# Mutating a nanobody against a response regulator receiver domain

The nanobody in this study covered a helix, a neighbouring strand and nearby loops on its target, a response regulator receiver domain-containing protein from Leeuwenhoekiella. Every structure and outcome here came from computational prediction, and none from experiment.

Target: MEQEVFIIDDDKVICKVHQYLIAHVLKTVTSIFVDAAEALDVIQKNSFSKGYLIYLDINMPELNGWEFIKQLERLKNPERFVIILVTSSVDVADKWKASQFECVKGYVEKPLTKAKLINLNW

Starting nanobody: QVQLQESGGGLVQAGGSLRLSCAASGYTFSIDSYGWYRQAPGKEREFVAAISNSGSTGYADSVKGRFTISRDNAKNTVYLQMNSLKPEDTAVYYCAALNFANLGQVYWGQGTQVTVSS

The predicted pose of the binder on its target:
């Protein structure tokens, strides 16, 4: 399955930092989105056979990370989505909330590091 | 593999208190957080409280101020102190364990019944 790697965070500087780290560790091309709605639009227009690995912030204006996840789960073939939350939240309840979504496979507190990426096994 | 065993459930009058215990065993070194969930008849399992290895805690709104989660690392045991109990707290309470890097693998206990009578 061909897999796209998306980086979604409303802070453009954070997106660029994460892009550098993720592209270097995974040795793959990544796409940045500062607006989660744009990422969703791209996904909806692409083939249902395309897989996505998404590094997603929670706290974003308009379409926050939780709402983004809920909309992805309503799409056809939701098993094609692998979401890693990357966020500054320290609330342990959010981490348990994340575990309730089948497509969410990991939760990383900012700052993102090479070691944290390797620990995710994705 | 992690095994979780709950105890301390039972019947209690409204306004009363209970303390639940969850003993953890097995490969616990990879576990980042323990939590409590509950399931009332005919309802979905819902989050109650969680505690991380660093001691950070979180609670569902419906139990804040009444329930307290704590941990005794020496005994590998997690507690849920439940005060000011209400009939709507009646449920089977489940202990759970989570590795934040592998959210697809939640470990669950067998559950313990809590019944709050009016």
């Amino acid at each position: 399955m061909e897999q796209e790697v998306f980086i979604i965070d409303d802070d453009k500087v954070i997106c660029k930092v994460h892009q550098y780290l993720i592209a270097h560790v995974l040795k793959t091309v990544t796409s940045i989105f500062v607006d989660a709605a744009e990422a969703l639009d791209v996904i909806q227009k692409n083939s249902f056979s395309k897989g996505y690995l998404i590094y997603l912030d929670i706290n974003m204006p308009e379409l926050n990370g939780w709402e983004f996840i809920k909309q992805l789960e309503r799409l056809k073939n939701p098993e094609r989505f692998v979401i890693i939350l990357v966020t500054s939240s320290v609330d342990v309840a959010d981490k348990w909330k994340a575990s309730q979504f089948e497509c969410v496979k990991g939760y990383v507190e900012k700052p993102l590091t090479k070691a944290k990426l390797i620990n995710l096994n994705w | 593999q992690v095994q979780l065993q709950e105890s301390g459930g039972g019947l209690v009058q409204a306004g009363g208190s209970l303390r639940l215990s969850c003993a953890a065993s097995g490969y616990t070194f990879s576990i980042d957080s323990y939590g409590w969930y509950r399931q009332a008849p005919g309802k979905e399992r819902e989050f109650v409280a969680a505690i991380s290895n660093s001691g950070s805690t979180g609670y569902a709104d419906s139990v804040k101020g009444r329930f307290t989660i704590s941990r005794d690392n020496a005994k590998n045991t997690v507690y849920l102190q439940m005060n000011s109990l209400k009939p709507e707290d009646t449920a089977v309470y489940y202990c759970a364990a989570l590795n934040f890097a592998n959210l697809g693998q939640v470990y669950w206990g067998q559950g313990t019944q809590v019944t709050v009578s009016s």

Residues are numbered sequentially along each chain, not by an antibody scheme, and belong to the nanobody unless marked as the target's. Each step mutated the parent, the best design up to that point.

In the starting model, Ser33, Tyr37, Phe47, Ala50, Ala96 and Leu98 surrounded target Trp96. In CDR3, the third binding loop, Phe100 and Leu103 made backbone hydrogen bonds to target Tyr107 and Lys105, respectively.

## Step 1: Gly58Ile and Leu103Trp

Gly58Ile with Leu103Trp ranked far worse than the starting design, and no reliable binding pose emerged. Leu103 had nestled against target Ala98, Ser99 and Val104 through Gly106, while Gly58 in CDR2 had only brushed target Asp91 through Ala93. Either larger side chain may have crowded its site.

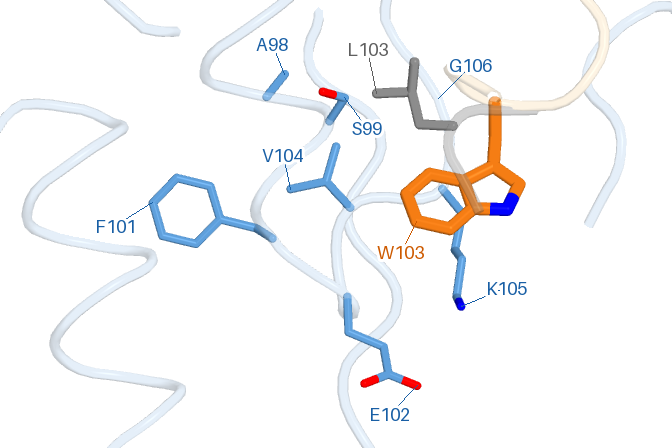
Leu103Trp is shown near target Ala98, Ser99, Val104 and Lys105, with the old side chain gray, the new one orange and target residues blue. These views use one predicted model apiece and draw its polar contacts as dashes; the discussion ignores those that don't recur across predictions.

## Step 2: Thr57Ile and Ala101Ser

Thr57Ile and Ala101Ser together were predicted to boost binding, and became part of the parent. Residue 57 grazed target Val92 before and after. Residue 101, formerly in slight contact, gained a backbone hydrogen bond to target Asn121, while Phe100 lost its bond to target Tyr107. Since backbone bonds depend on loop position, CDR3 had probably shifted.

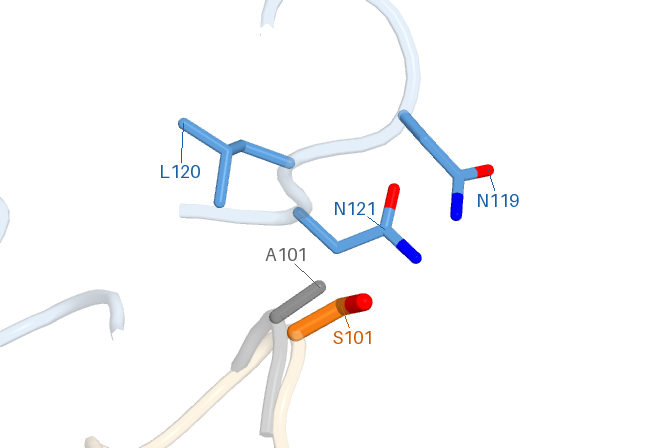
Ala101Ser is shown beside target Asn119, Leu120 and Asn121.

## Step 3: Ser33Ala and Ser101Ala

The Ser33Ala, Ser101Ala variant scored far below the parent and could not be placed with confidence. Both mutations removed a hydroxyl. Ser33 in CDR1 had hydrogen-bonded to target Trp96, which alanine's methyl group cannot do, and residue 101 returned to its starting identity. Either could have contributed.

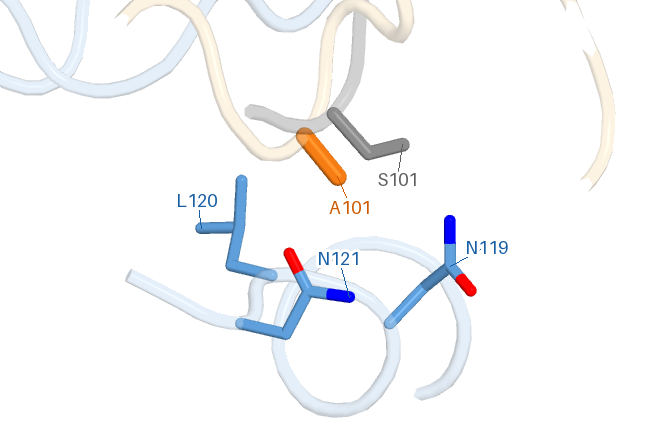
Ser101Ala is shown with target Asn119, Leu120 and Asn121.

## Step 4: Phe100Tyr and Gln105Lys

Phe100Tyr plus Gln105Lys ranked better, and both were carried forward. Tyrosine kept an aromatic ring against target Lys95, whose long aliphatic stem suits such a partner, and the backbone bond to target Tyr107 returned. Residue 105 had no consistent target contact in either form, making position 100 the likelier, though unproven, source of the gain.

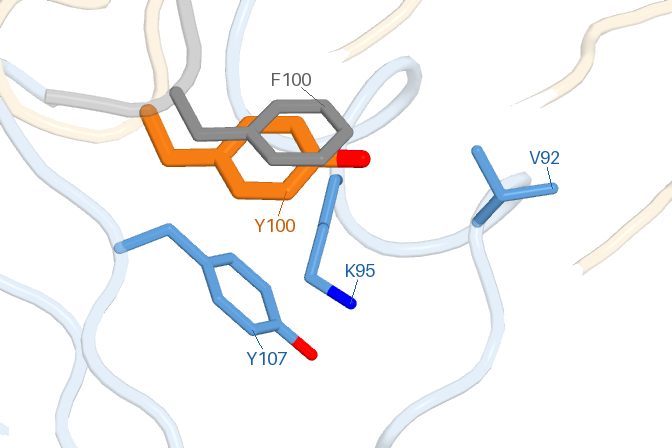
Phe100Tyr is shown near target Val92, Lys95 and Tyr107.

## Step 5: Ser33Asp and Val106Ser

Ser33Asp with Val106Ser was predicted to destabilize the complex severely, leaving no dependable pose. Aspartate would put a charge where Ser33 had met target Trp96, and burying a charge is costly. Serine also removed a nonpolar group that had lightly touched target Trp96 and Ser99.

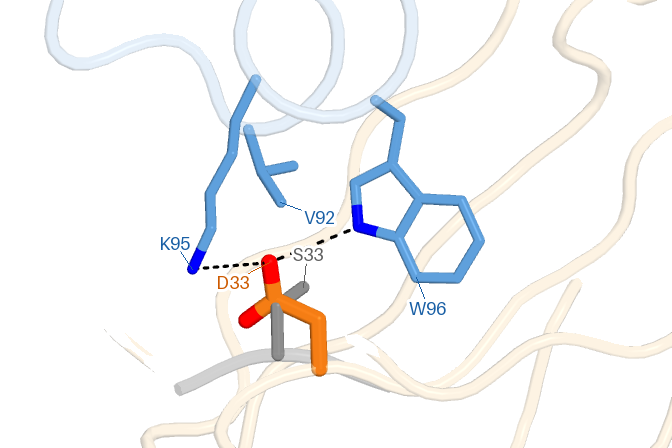
Ser33Asp is shown by target Val92, Lys95 and Trp96.

## Step 6: Gly104Ser and Val106Ile

Gly104Ser and Val106Ile scored above the parent and were both retained. Isoleucine, one carbon larger than valine, settled against target Ser99, whereas Ser104 merely skimmed target Lys105. Elsewhere, Ser56 gained a hydrogen bond to the backbone of target Val92, and Ser33 lost its packing against target Trp96 but kept its hydrogen bond. The extra reach at 106 plausibly helped.

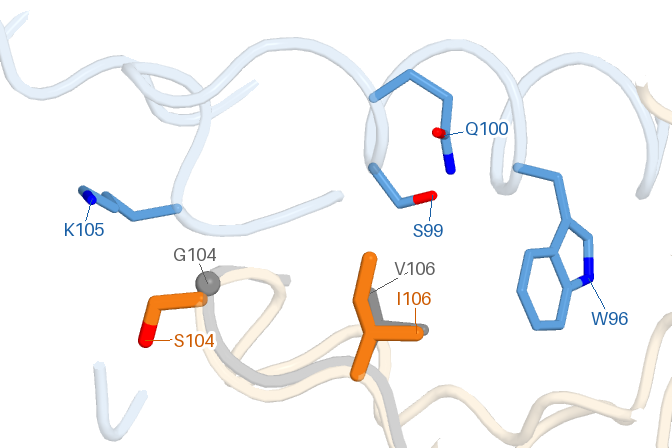
Val106Ile and Gly104Ser are shown with target Trp96, Ser99, Gln100 and Lys105.

## Step 7: Ser33Leu and Ser56Gly

Ser33Leu combined with Ser56Gly ranked much worse. Leu33 lay against target Val92, Lys95 and Trp96, and Tyr100 gained contacts, but the hydrogen bonds of both serines disappeared. Ser52 also drew away from target Val92, and Leu98 from target Ser99. Added nonpolar contact apparently could not make up for these losses.

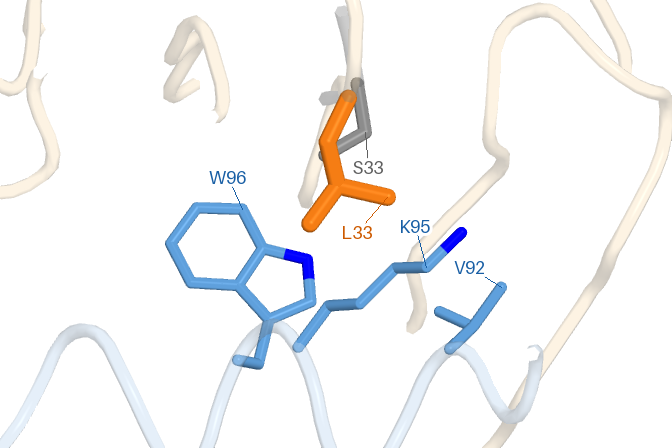
Ser33Leu is shown alongside target Val92, Lys95 and Trp96.

## Step 8: Ile57Met and Tyr100Lys

Ile57Met and Tyr100Lys were predicted to diminish binding sharply. Met57 remained peripheral, but Lys100 kept none of tyrosine's contacts with target Lys95 and Tyr107, perhaps because like charges repel. Asp32 formed a salt bridge with target Lys95, while Ser56 lost its hold on target Val92 and Asn102 its packing against target Asn121.

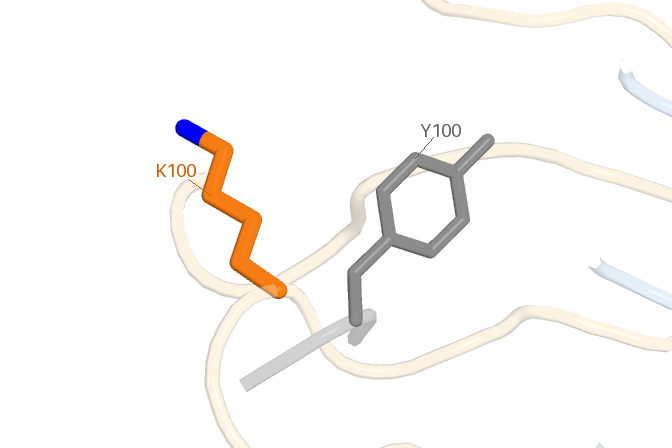
Tyr100Lys is shown with the old binder laid onto the new pose and no target residue close enough to draw.

## Step 9: Ser56Leu and Leu98Trp

With Ser56Leu and Leu98Trp, the design fell far below the parent in score, and its placement became uncertain. Leucine lacks the hydroxyl with which Ser56 could bond to the backbone of target Val92. In CDR3, tryptophan may have overfilled the space Leu98 occupied against target Trp96 and Ser99.

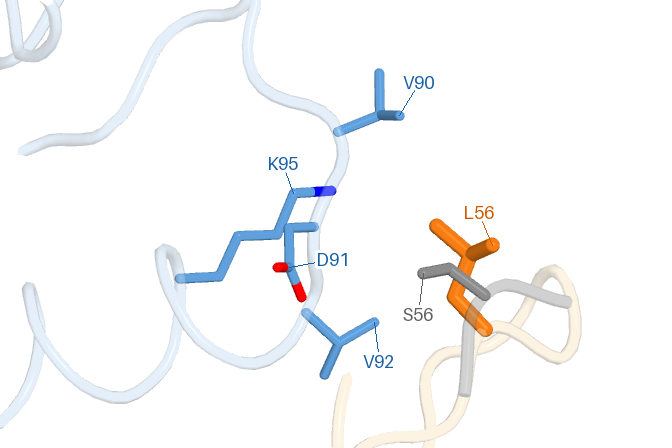
Ser56Leu is shown near target Val90, Asp91, Val92 and Lys95.

## Step 10: Ser33Ala and Ile57Thr

Ser33Ala paired with Ile57Thr ranked far worse. Ala33 only grazed target Val92 and Trp96, without serine's hydrogen bond, while residue 57 stayed marginal. That bond was the clearest loss, consistent with step 3, although reverting residue 57 may also have mattered.

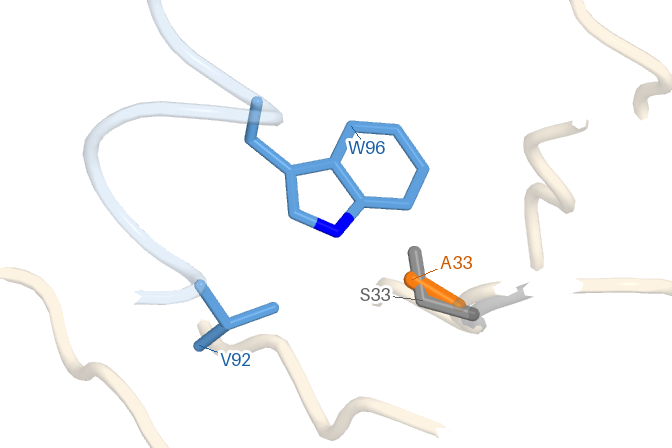
Ser33Ala is shown with target Val92 and Trp96.

## Step 11: Tyr34Phe and Ala50Met

Tyr34Phe and Ala50Met were predicted to destabilize the complex greatly. Residue 34 still only brushed target Trp96. Met50 added target Ala93 to alanine's contacts, and Ser33 regained packing against target Trp96, but framework residues Tyr37 and Phe47 lost theirs against target Gln100 and Trp96, respectively. The longer side chain may have wedged the helix away from the framework.

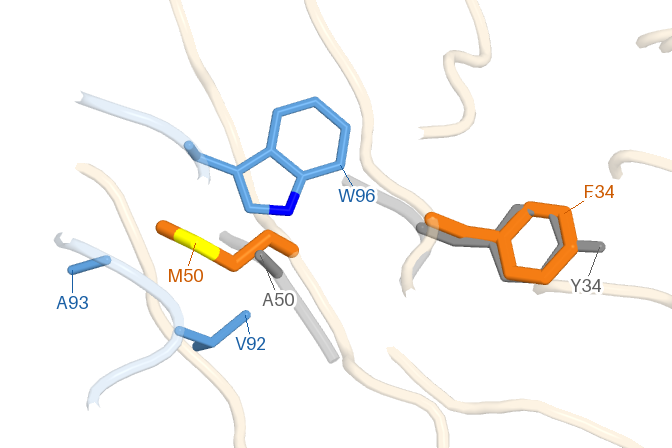
Ala50Met and Tyr34Phe are shown near target Val92, Ala93 and Trp96.

## Step 12: Ser33Pro and Gly35Phe

The combination of Ser33Pro and Gly35Phe scored far lower, with no trustworthy pose. Proline removed the hydroxyl that had bonded to target Trp96 and would constrain the CDR1 backbone. Gly35 lay at the edge of the same tryptophan, where a phenyl ring could compete for space.

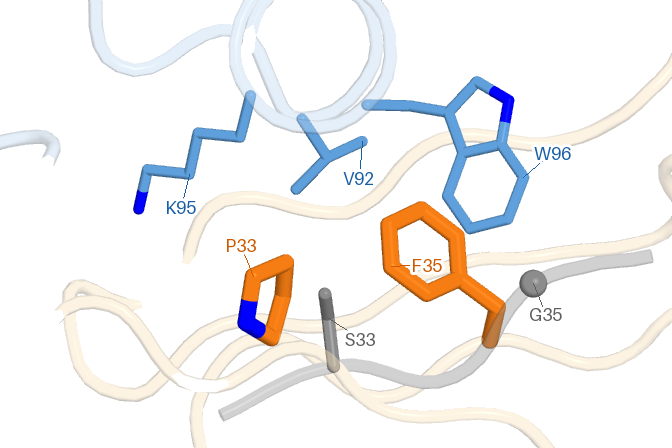
Ser33Pro and Gly35Phe are shown by target Val92, Lys95 and Trp96.

## Step 13: Ser101Asn and Asn102Thr

Ser101Asn and Asn102Thr brought a large predicted drop in binding. In the parent, Ser101 hydrogen-bonded to target Asn119 and Asn121, and Asn102 rested against target Asn121 and Trp122. Asn101 instead took the backbone bond to target Tyr107 from Tyr100, and Thr102 made only glancing contact. The loop seemed to have slipped out of register, and new contacts elsewhere, including an Asp32 salt bridge to target Lys95, did not compensate.

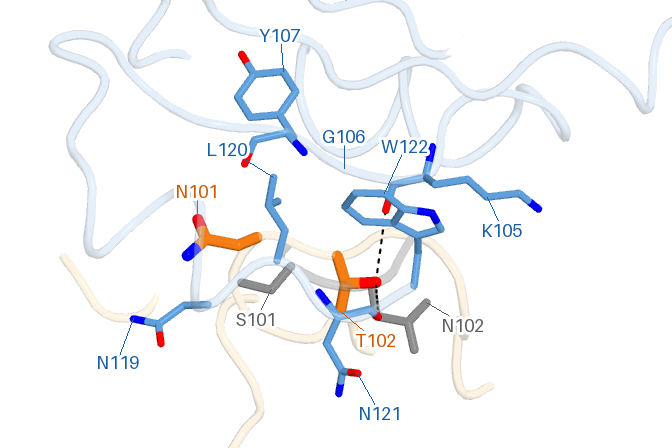
Ser101Asn and Asn102Thr are shown with target Lys105 through Tyr107 and Asn119 through Trp122.

## Step 14: Leu98Tyr and Tyr100Trp

Leu98Tyr with Tyr100Trp ranked far behind the parent and gave no convincing pose. Both enlarged CDR3 side chains that already met the target helix, Leu98 at Trp96 and Ser99, and Tyr100 at Lys95. Crowding was a plausible cause.

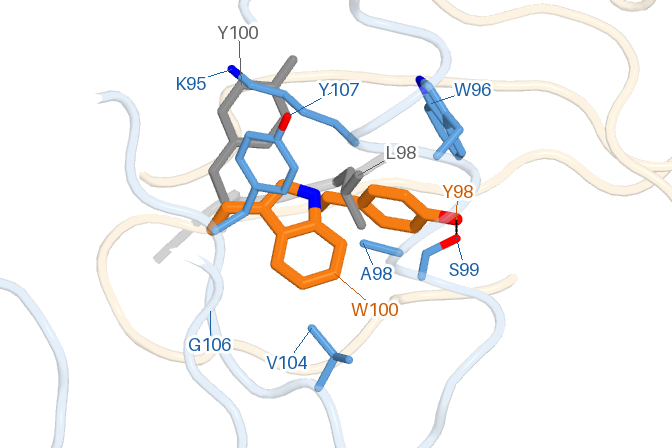
Tyr100Trp and Leu98Tyr are shown near target Lys95, Trp96, Ser99 and Tyr107.

## Step 15: Gly35Ser and Gly58Phe

Gly35Ser and Gly58Phe scored below the parent. Each made new contact, Ser35 with target Trp96 and Phe58 with target Ala93. As in step 11, however, Tyr37 and Phe47 lost packing against the helix, suggesting that the added atoms displaced existing contacts.

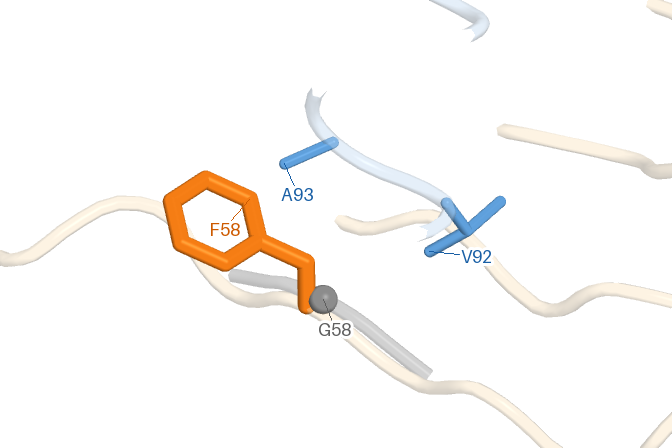
Gly58Phe is shown beside target Val92 and Ala93.

## Step 16: Leu98Gln and Ile106Tyr

Leu98Gln and Ile106Tyr were predicted to diminish binding heavily, and the pose was unresolved. Glutamine put a polar amide where leucine had offered target Trp96 a nonpolar surface. Tyrosine may have been too large for isoleucine's place against target Ser99.

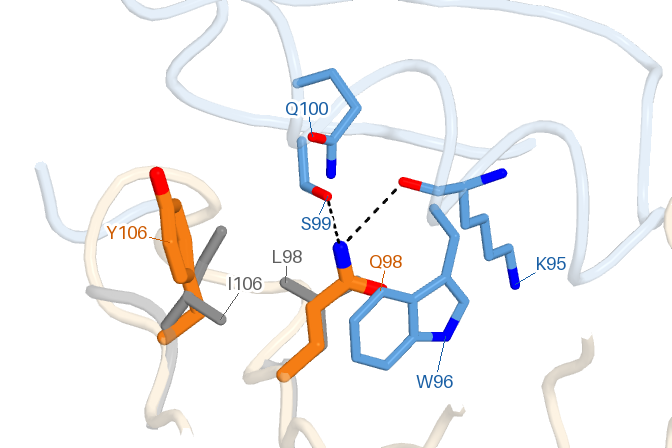
Leu98Gln and Ile106Tyr are shown with target Lys95, Trp96, Ser99 and Gln100.

## Step 17: Gly35Thr and Leu98Gln

Gly35Thr alongside Leu98Gln ranked much worse, without a reliable pose. Both residues bordered target Trp96, so the pair added bulk at one position and polarity at the other. Glutamine's recurrence cast suspicion on it, but it was not tested alone.

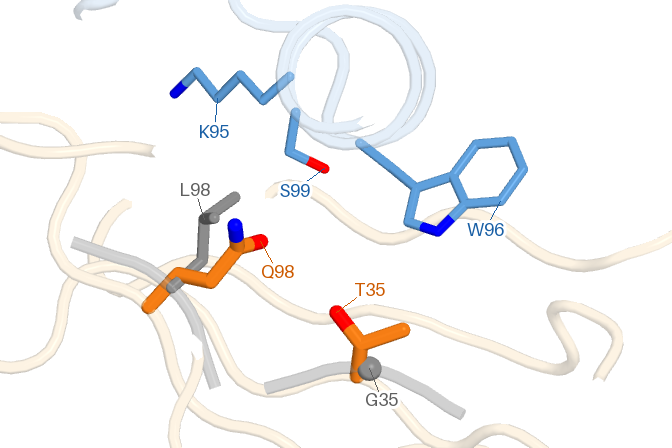
Leu98Gln and Gly35Thr are shown near target Lys95, Trp96 and Ser99.

## Step 18: Gly35Leu and Tyr100Trp

For Gly35Leu and Tyr100Trp, the prediction was a far less stable complex with no clear pose. Leucine may have intruded on the space for target Trp96, and tryptophan may have disturbed the fit against target Lys95 and Tyr107.

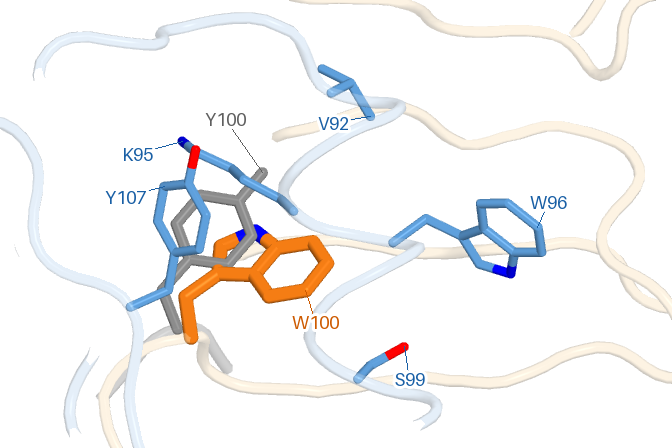
Tyr100Trp is shown with target Val92, Lys95, Trp96, Ser99 and Tyr107.

## Step 19: Tyr100Phe and Ile106Val

Tyr100Phe and Ile106Val, both reversions, scored far below the parent. Phe100 still met target Lys95 but lacked the backbone bond to target Tyr107, and Val106 only skimmed the helix. Ser52 and Ser56 lost contacts with target Val92, and Asn102 with target Asn121. Phe100 had made the backbone bond in the starting design, so any benefit of tyrosine probably depended on its surroundings.

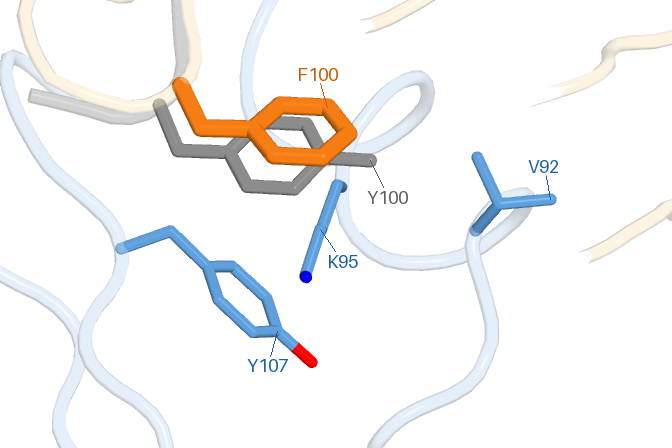
Tyr100Phe is shown by target Val92, Lys95 and Tyr107.

## The best design and what the predictions favor

The design from step 6 was the best overall, ranking far above the start with a confidently predicted interface. It carried Thr57Ile, Phe100Tyr, Ala101Ser, Gly104Ser, Gln105Lys and Val106Ile.

Final nanobody: QVQLQESGGGLVQAGGSLRLSCAASGYTFSIDSYGWYRQAPGKEREFVAAISNSGSIGYADSVKGRFTISRDNAKNTVYLQMNSLKPEDTAVYYCAALNYSNLSKIYWGQGTQVTVSS

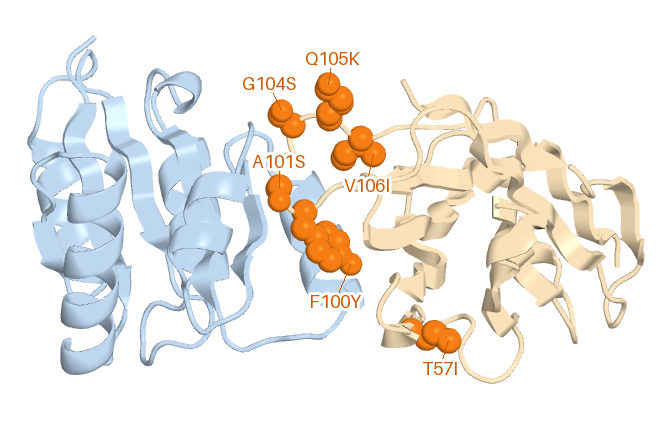
The final complex is shown with the target pale blue, the binder pale orange and side chains that differ from the start as orange spheres.

Because mutations came in pairs, individual preferences remain inferences. The predictions favored a close-fitting cradle for target Trp96: a hydrogen-bonding serine at 33, small residues at Gly35, Ala50 and Ala96, nonpolar Leu98, and aromatic Tyr37 and Phe47. Tyr37 also bonded to target Gln100, while the small, polar Ser52 and Ser56 met target Val92.

In CDR3, they favored tyrosine at 100 against target Lys95, and medium aliphatic residues, Leu103 and Ile106, around target Ser99. Backbone bonds from residues 100, 101 and 103 to target Tyr107, Asn121 and Lys105 held the loop, with polar Ser101 and Asn102 reaching the target's C-terminal end.

The predictions argued against replacing Ser33, enlarging residues 35, 50 or 58, putting a bulky or polar residue at 98, and placing lysine or tryptophan at 100. Above all, they disfavored new contacts gained at the expense of existing hydrogen bonds or framework packing.